The target was the AbiJ N-terminal domain-containing protein from Brevundimonas.

Target sequence: MYLDPHSGKRVLQIARVAGDKFTEGKWLELGLLTNSHDIVTGHSRLLRSLSWGDPDYPDNVLAVLTQIVARDEANLGIIENYLSGEIEPEGENISTEKSKGRLITFCPAVFDVPEEGVDPKLIAVMMPFDGFSPVYEAITGACQIAGLRAQRADDIWDHQTIIQDVFSLIFRSRAVVCDYTGRNPNVFYEAGIAHTLGKTVIPITQHPSDVPFDVSHHRYIRYLNNSEGLETMKKQLIRKLQSLRS

Starting minibinder: GKTFRERILEIAEKYYDDPGKLIEAINELFAEAMRVARRNGEDEEEVIARFFQALSAAALEVRRRRR

The structures, and whether each edit helped or hurt binding, were computed predictions that no measurement confirmed.

The first design, R5->Q + P19->G + Q53->L, scored below the starting binder, which served as the reference until something outscored it. Originally, R5 on the binder's first helix formed a salt bridge with target D214, P19 on helix 2 grazed target F171 and L197, and Q53 on helix 3 lay against target F188 and P212. The variant could not be placed reliably on the target. Losing the salt bridge was a plausible cost, but any of the three edits could have been responsible.

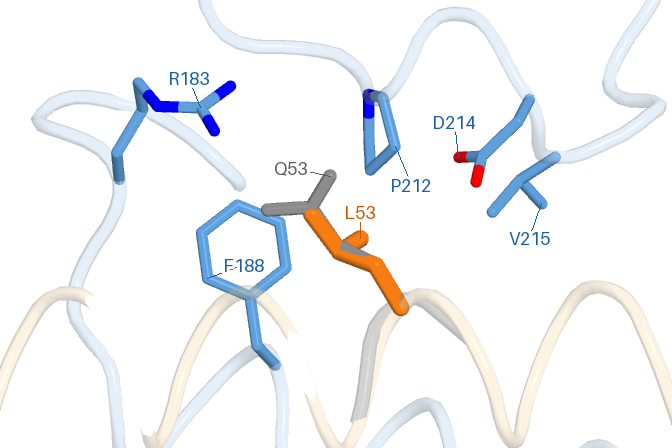
Q53->L, with the variant laid onto the earlier pose, showing the old side chain in gray, the new one in orange and target R183, F188, P212, D214 and V215 in blue. Only one of the repeated predictions is pictured each time, with dashes for its possible hydrogen bonds; the text follows the consensus of the predictions, so the two can differ.

A49->I, on helix 3, scored far above the reference and was carried forward. Alanine had touched only target F188, whereas isoleucine also reached R183 and P185. Nearby, binder E46 gained a salt bridge with target R183. The larger hydrophobic side chain probably covered a surface that a lone methyl group had left mostly bare.

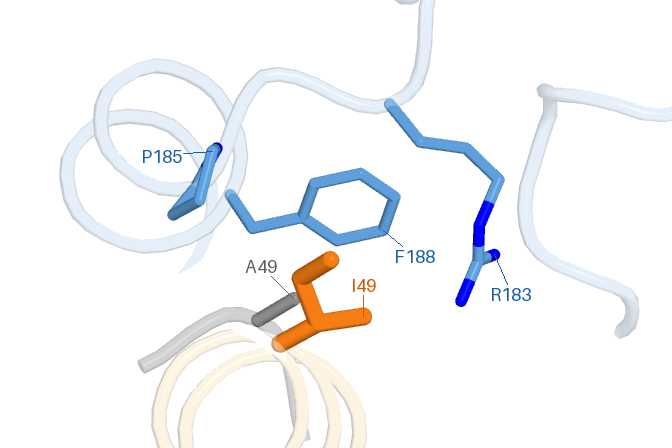
A49->I beside target R183, P185 and F188.

With N27->Q on helix 2, the design scored about level with the reference, so asparagine stayed. It had only brushed target C107 and Y189, and the longer glutamine reached target F167. Binder L60 meanwhile lost its contact with target H218, which may have offset any benefit.

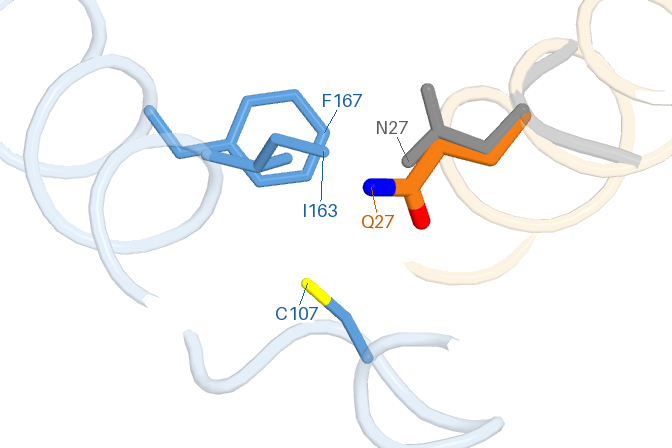
N27->Q near target C107, I163 and F167, with the old binder laid onto the new pose.

I49->V + L60->Q + R63->T scored far below the reference. All three sat on helix 3, where I49 had covered target R183, P185 and F188, L60 had met target H195 and H218, and R63 had rested on target G198. No trustworthy pose emerged. Each edit shortened a contacting side chain or made it more polar, so the loss may have been shared.

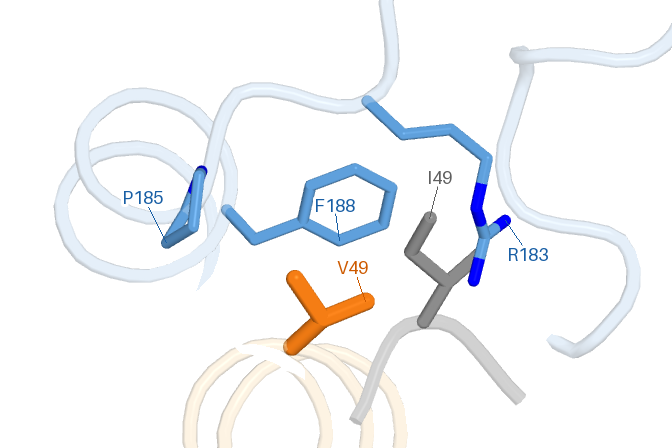
I49->V with target R183, P185 and F188.

E24->N + I48->V made no clear difference and was not kept. On binder helix 2, E24 had leaned on target F111, while asparagine touched target V110 and hydrogen-bonded to the F111 backbone. On helix 3, valine preserved the contact of I48 with target P185 and added target F106. The extra contacts brought no evident gain in predicted binding.

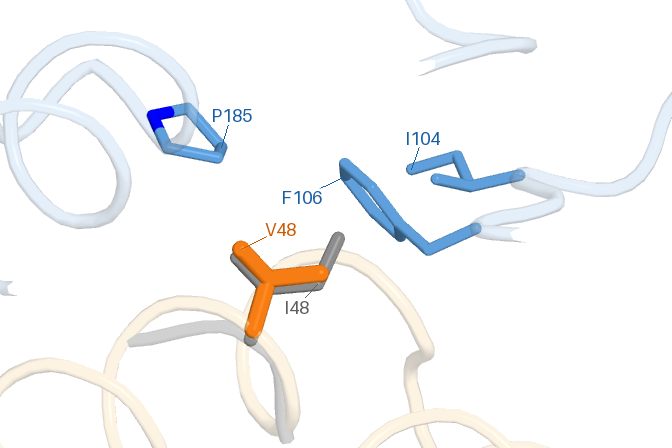
I48->V near target I104, F106 and P185, with the old binder laid onto the new pose.

The design with I49->Y + Q53->V scored far below the reference. Tyrosine hydrogen-bonded to target R183 and stayed on F188, but traded P185 for P212. Valine retained the glutamine's contacts with target F188 and P212 and also met the acidic D214. The binder shifted, suggesting that the bulky ring, the nonpolar valine beside a charge, or both fitted poorly.

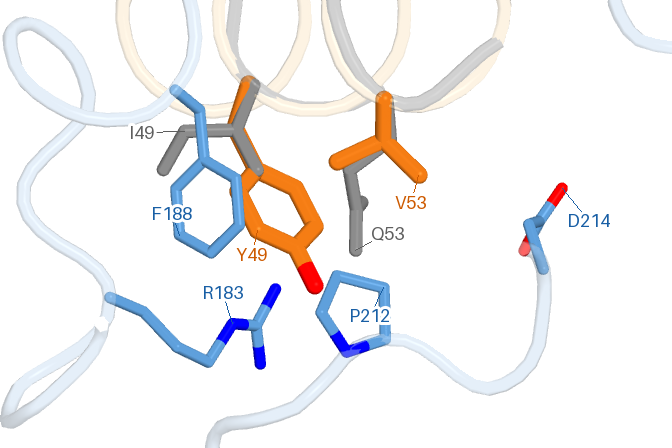
I49->Y + Q53->V among target R183, F188, P212 and D214, with the old binder laid onto the new pose.

L60->I scored about the same as the reference, which stayed in place. Isoleucine, branching closer to the backbone, held on to target H195 but not H218. The pose moved and binder A57 came away from target D214, apparently at little cost.

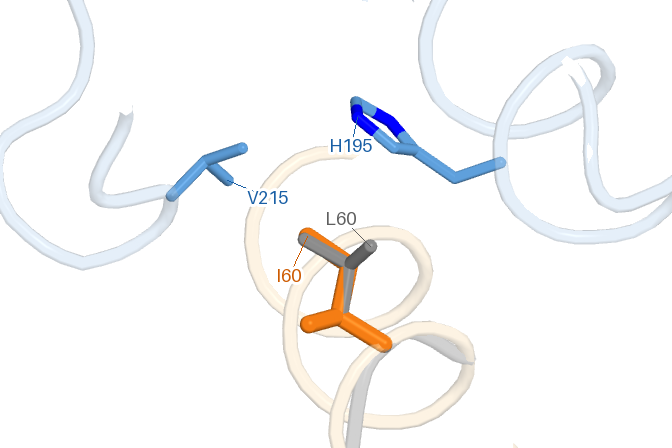
L60->I beside target H195 and V215, with the old binder laid onto the new pose.

L22->G + Q53->E scored above the reference, and both edits joined I49 from then on. Glycine gave up the leucine's contact with target T196, but its neighbors on helix 2 gained contacts: P19 and I23 with target L197, and N27 with target F106. Glutamate lay on target F188 and P212 as glutamine had, while binder E46 lost its salt bridge with target R183. Removing the leucine may have let helix 2 settle differently, and an acid may have suited the surroundings of R183, but neither edit was tested alone.

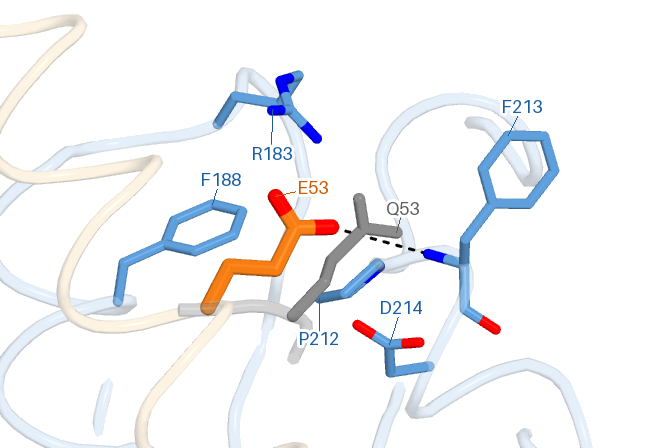
Q53->E with target R183, F188, P212, F213 and D214.

N27->Q, tried on this new background, scored neither clearly above nor below the reference and was dropped. The side chain exchanged target F106 and P108 for C107, and binder L60 picked up target V215. As before, lengthening the amide seemed merely to rearrange contacts.

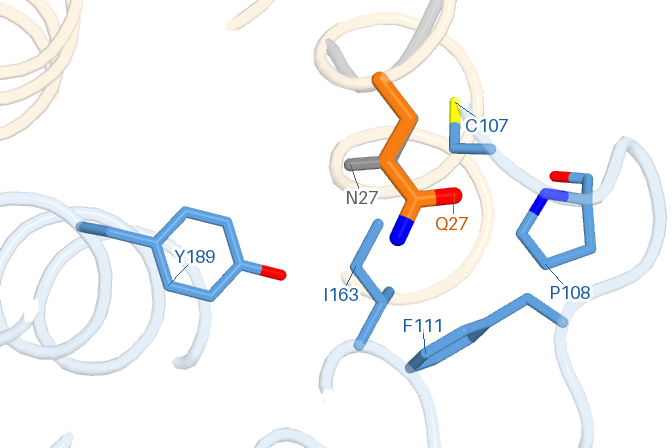
N27->Q near target C107, P108 and F111, with the old binder laid onto the new pose.

N27->G + F30->L + F52->T scored far below the reference. Glycine lost the asparagine's packing against target F106 and P108 and only skimmed Y189. Binder L30 still met target F106 and added Y189, and binder T52 still met target F188 and Y189. Two phenyl rings had gone, however, and smaller side chains probably filled this aromatic patch less well even while touching the same partners.

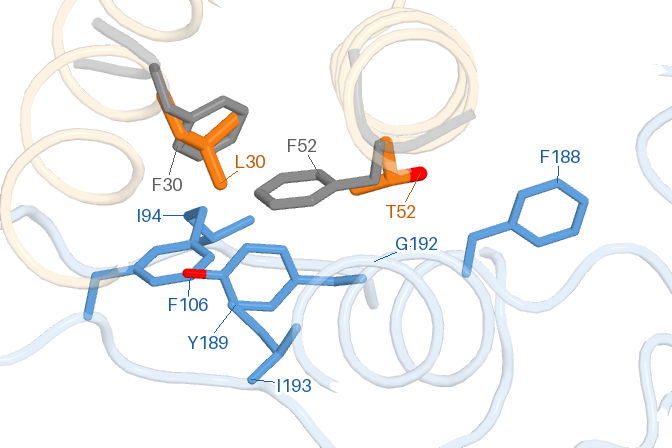
F52->T and F30->L among target F106, F188, Y189, G192 and I193.

The pair N27->V + I49->L scored far below the reference. N27 had contacted target F106 and P108, and I49 target R183, P185 and F188, but the variant gave no dependable pose to compare. Valine removed a polar amide, and leucine moved a branch point without changing size. Either could have mattered.

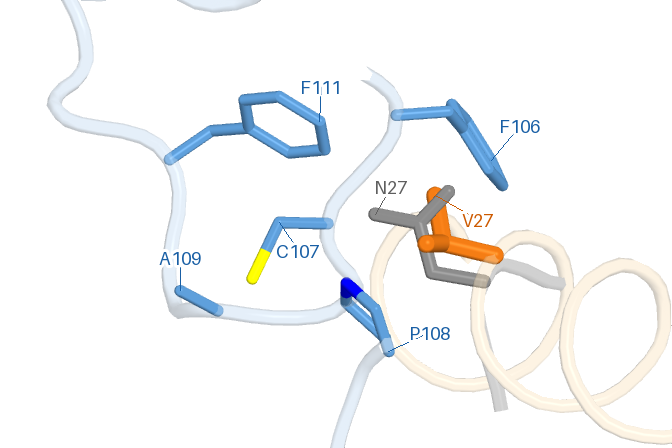
N27->V near target F106, P108 and F111, with the variant laid onto the earlier pose.

On its own, F52->V scored far below the reference. This phenylalanine in the middle of binder helix 3 had packed against target F188 and Y189, and without it the binder could not be positioned with confidence. Valine is hydrophobic too, so the site seemed to need the ring's size or flat face, which also fitted the earlier design carrying threonine.

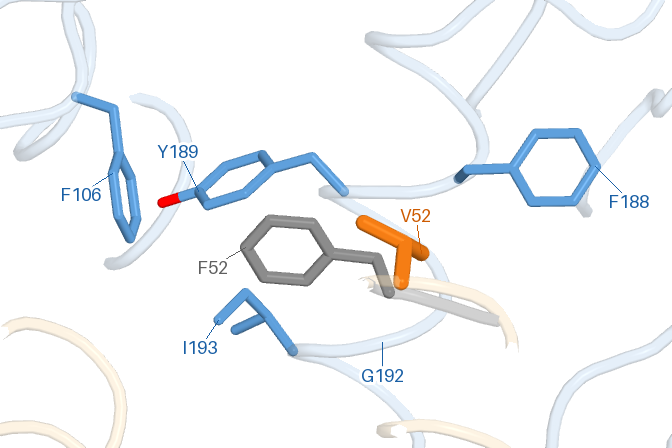
F52->V near target F106, F188 and Y189, with the variant laid onto the earlier pose.

R35->Q + L60->Y scored below the reference. Position 35, on binder helix 2, had no stable target contact with either side chain. Tyrosine at 60 left target H195 to pack against and hydrogen-bond with H218, and the pose shifted. That made the ring the likelier cause, perhaps because a new hydrogen bond could not make up for leaving H195.

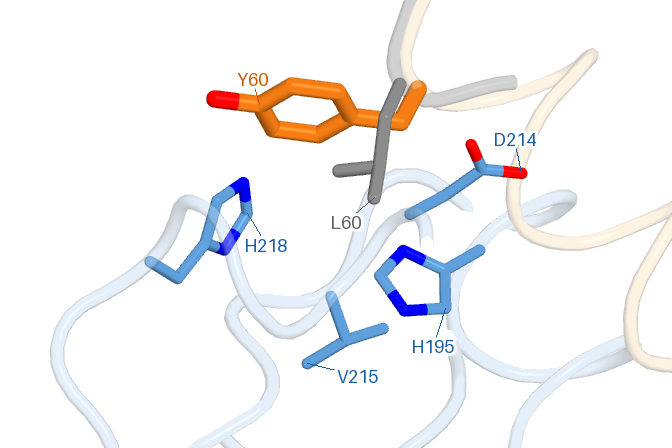
L60->Y with target H195, D214, V215 and H218.

I48->T + L60->I + R63->H scored above the reference and replaced it. Threonine maintained the contact with target P185, and I60 touched target H218 as well as H195. R63 had only grazed target G198 and K199, whereas histidine sat on G198 and hydrogen-bonded to the backbone of target H195 and T196. Those bonds offered an appealing explanation, especially as L60->I alone had been neutral on an earlier background, but no design isolated the histidine.

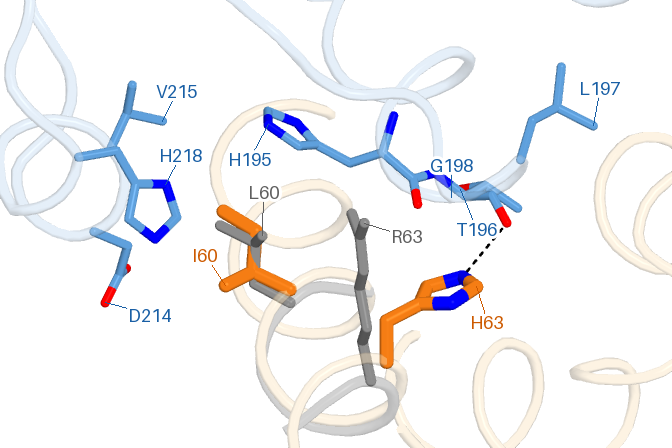
L60->I and R63->H near target H195, T196, G198 and H218, with the old binder laid onto the new pose.

R35->Q + I60->L scored on a par with the reference and was not adopted. Binder R35 now touched target L103, a contact that glutamine lost, while leucine met target H195 and H218 just as isoleucine did. The L103 contact therefore looked dispensable, and the two aliphatic residues roughly interchangeable at 60.

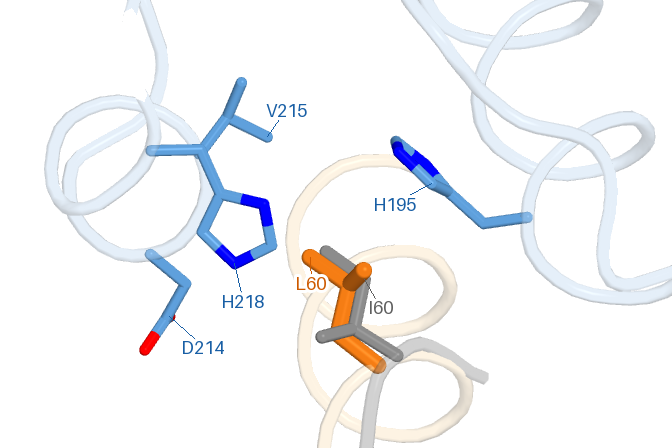
I60->L with target H195, D214, V215 and H218.

With R38->K + F51->H, the design scored far below the reference. Neither arginine nor lysine at 38, on binder helix 2, made a lasting target contact. F51 on helix 3 had packed against target W52, but histidine lost that contact and the binder shifted. Replacing the phenyl group with a smaller, polar ring was the more likely cause, although the edits were not separated.

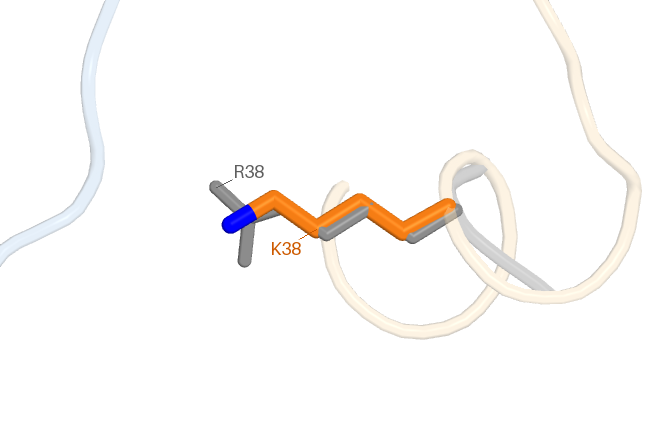
R38->K, with the old binder laid onto the new pose and no target residue close enough to be drawn.

The best design overall carried L22->G + I48->T + A49->I + Q53->E + L60->I + R63->H. It scored far above the start, and its interface was predicted with confidence.

Final sequence: GKTFRERILEIAEKYYDDPGKGIEAINELFAEAMRVARRNGEDEEEVTIRFFEALSAAAIEVHRRRR

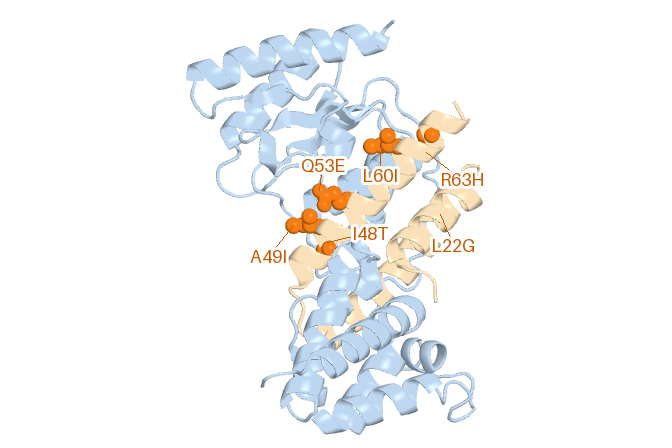
The whole final complex, with the target in pale blue, the binder in pale orange and the side chains that differ from the start as orange spheres.

Taken together, the predictions favored close hydrophobic packing from binder helix 3 onto target P185, F188 and Y189. The clearest evidence was for isoleucine over alanine at binder position 49 and phenylalanine over valine at 52. Binder F51 against target W52 and binder F30 against target F106 also looked worth keeping, though both were changed only in combinations. Binder I23, never edited, covered target F111, F167, I193 and T196 in the final model.

Around that core, the favored design placed polar side chains where they had partners: E53 in a salt bridge with target R183, S56 hydrogen-bonded to target G192 and H195, and H63 to the backbone of target H195 and T196. Binder position 60 accepted leucine or isoleucine against target H195, 27 took either amide, 48 tolerated isoleucine, valine or threonine, and 22 could do without a side chain. The predictions argued against shrinking binder F52 and, less certainly because other edits came along, against valine, leucine or tyrosine at 49, histidine at 51, aliphatic residues at 53, tyrosine at 60, and glycine or valine at 27.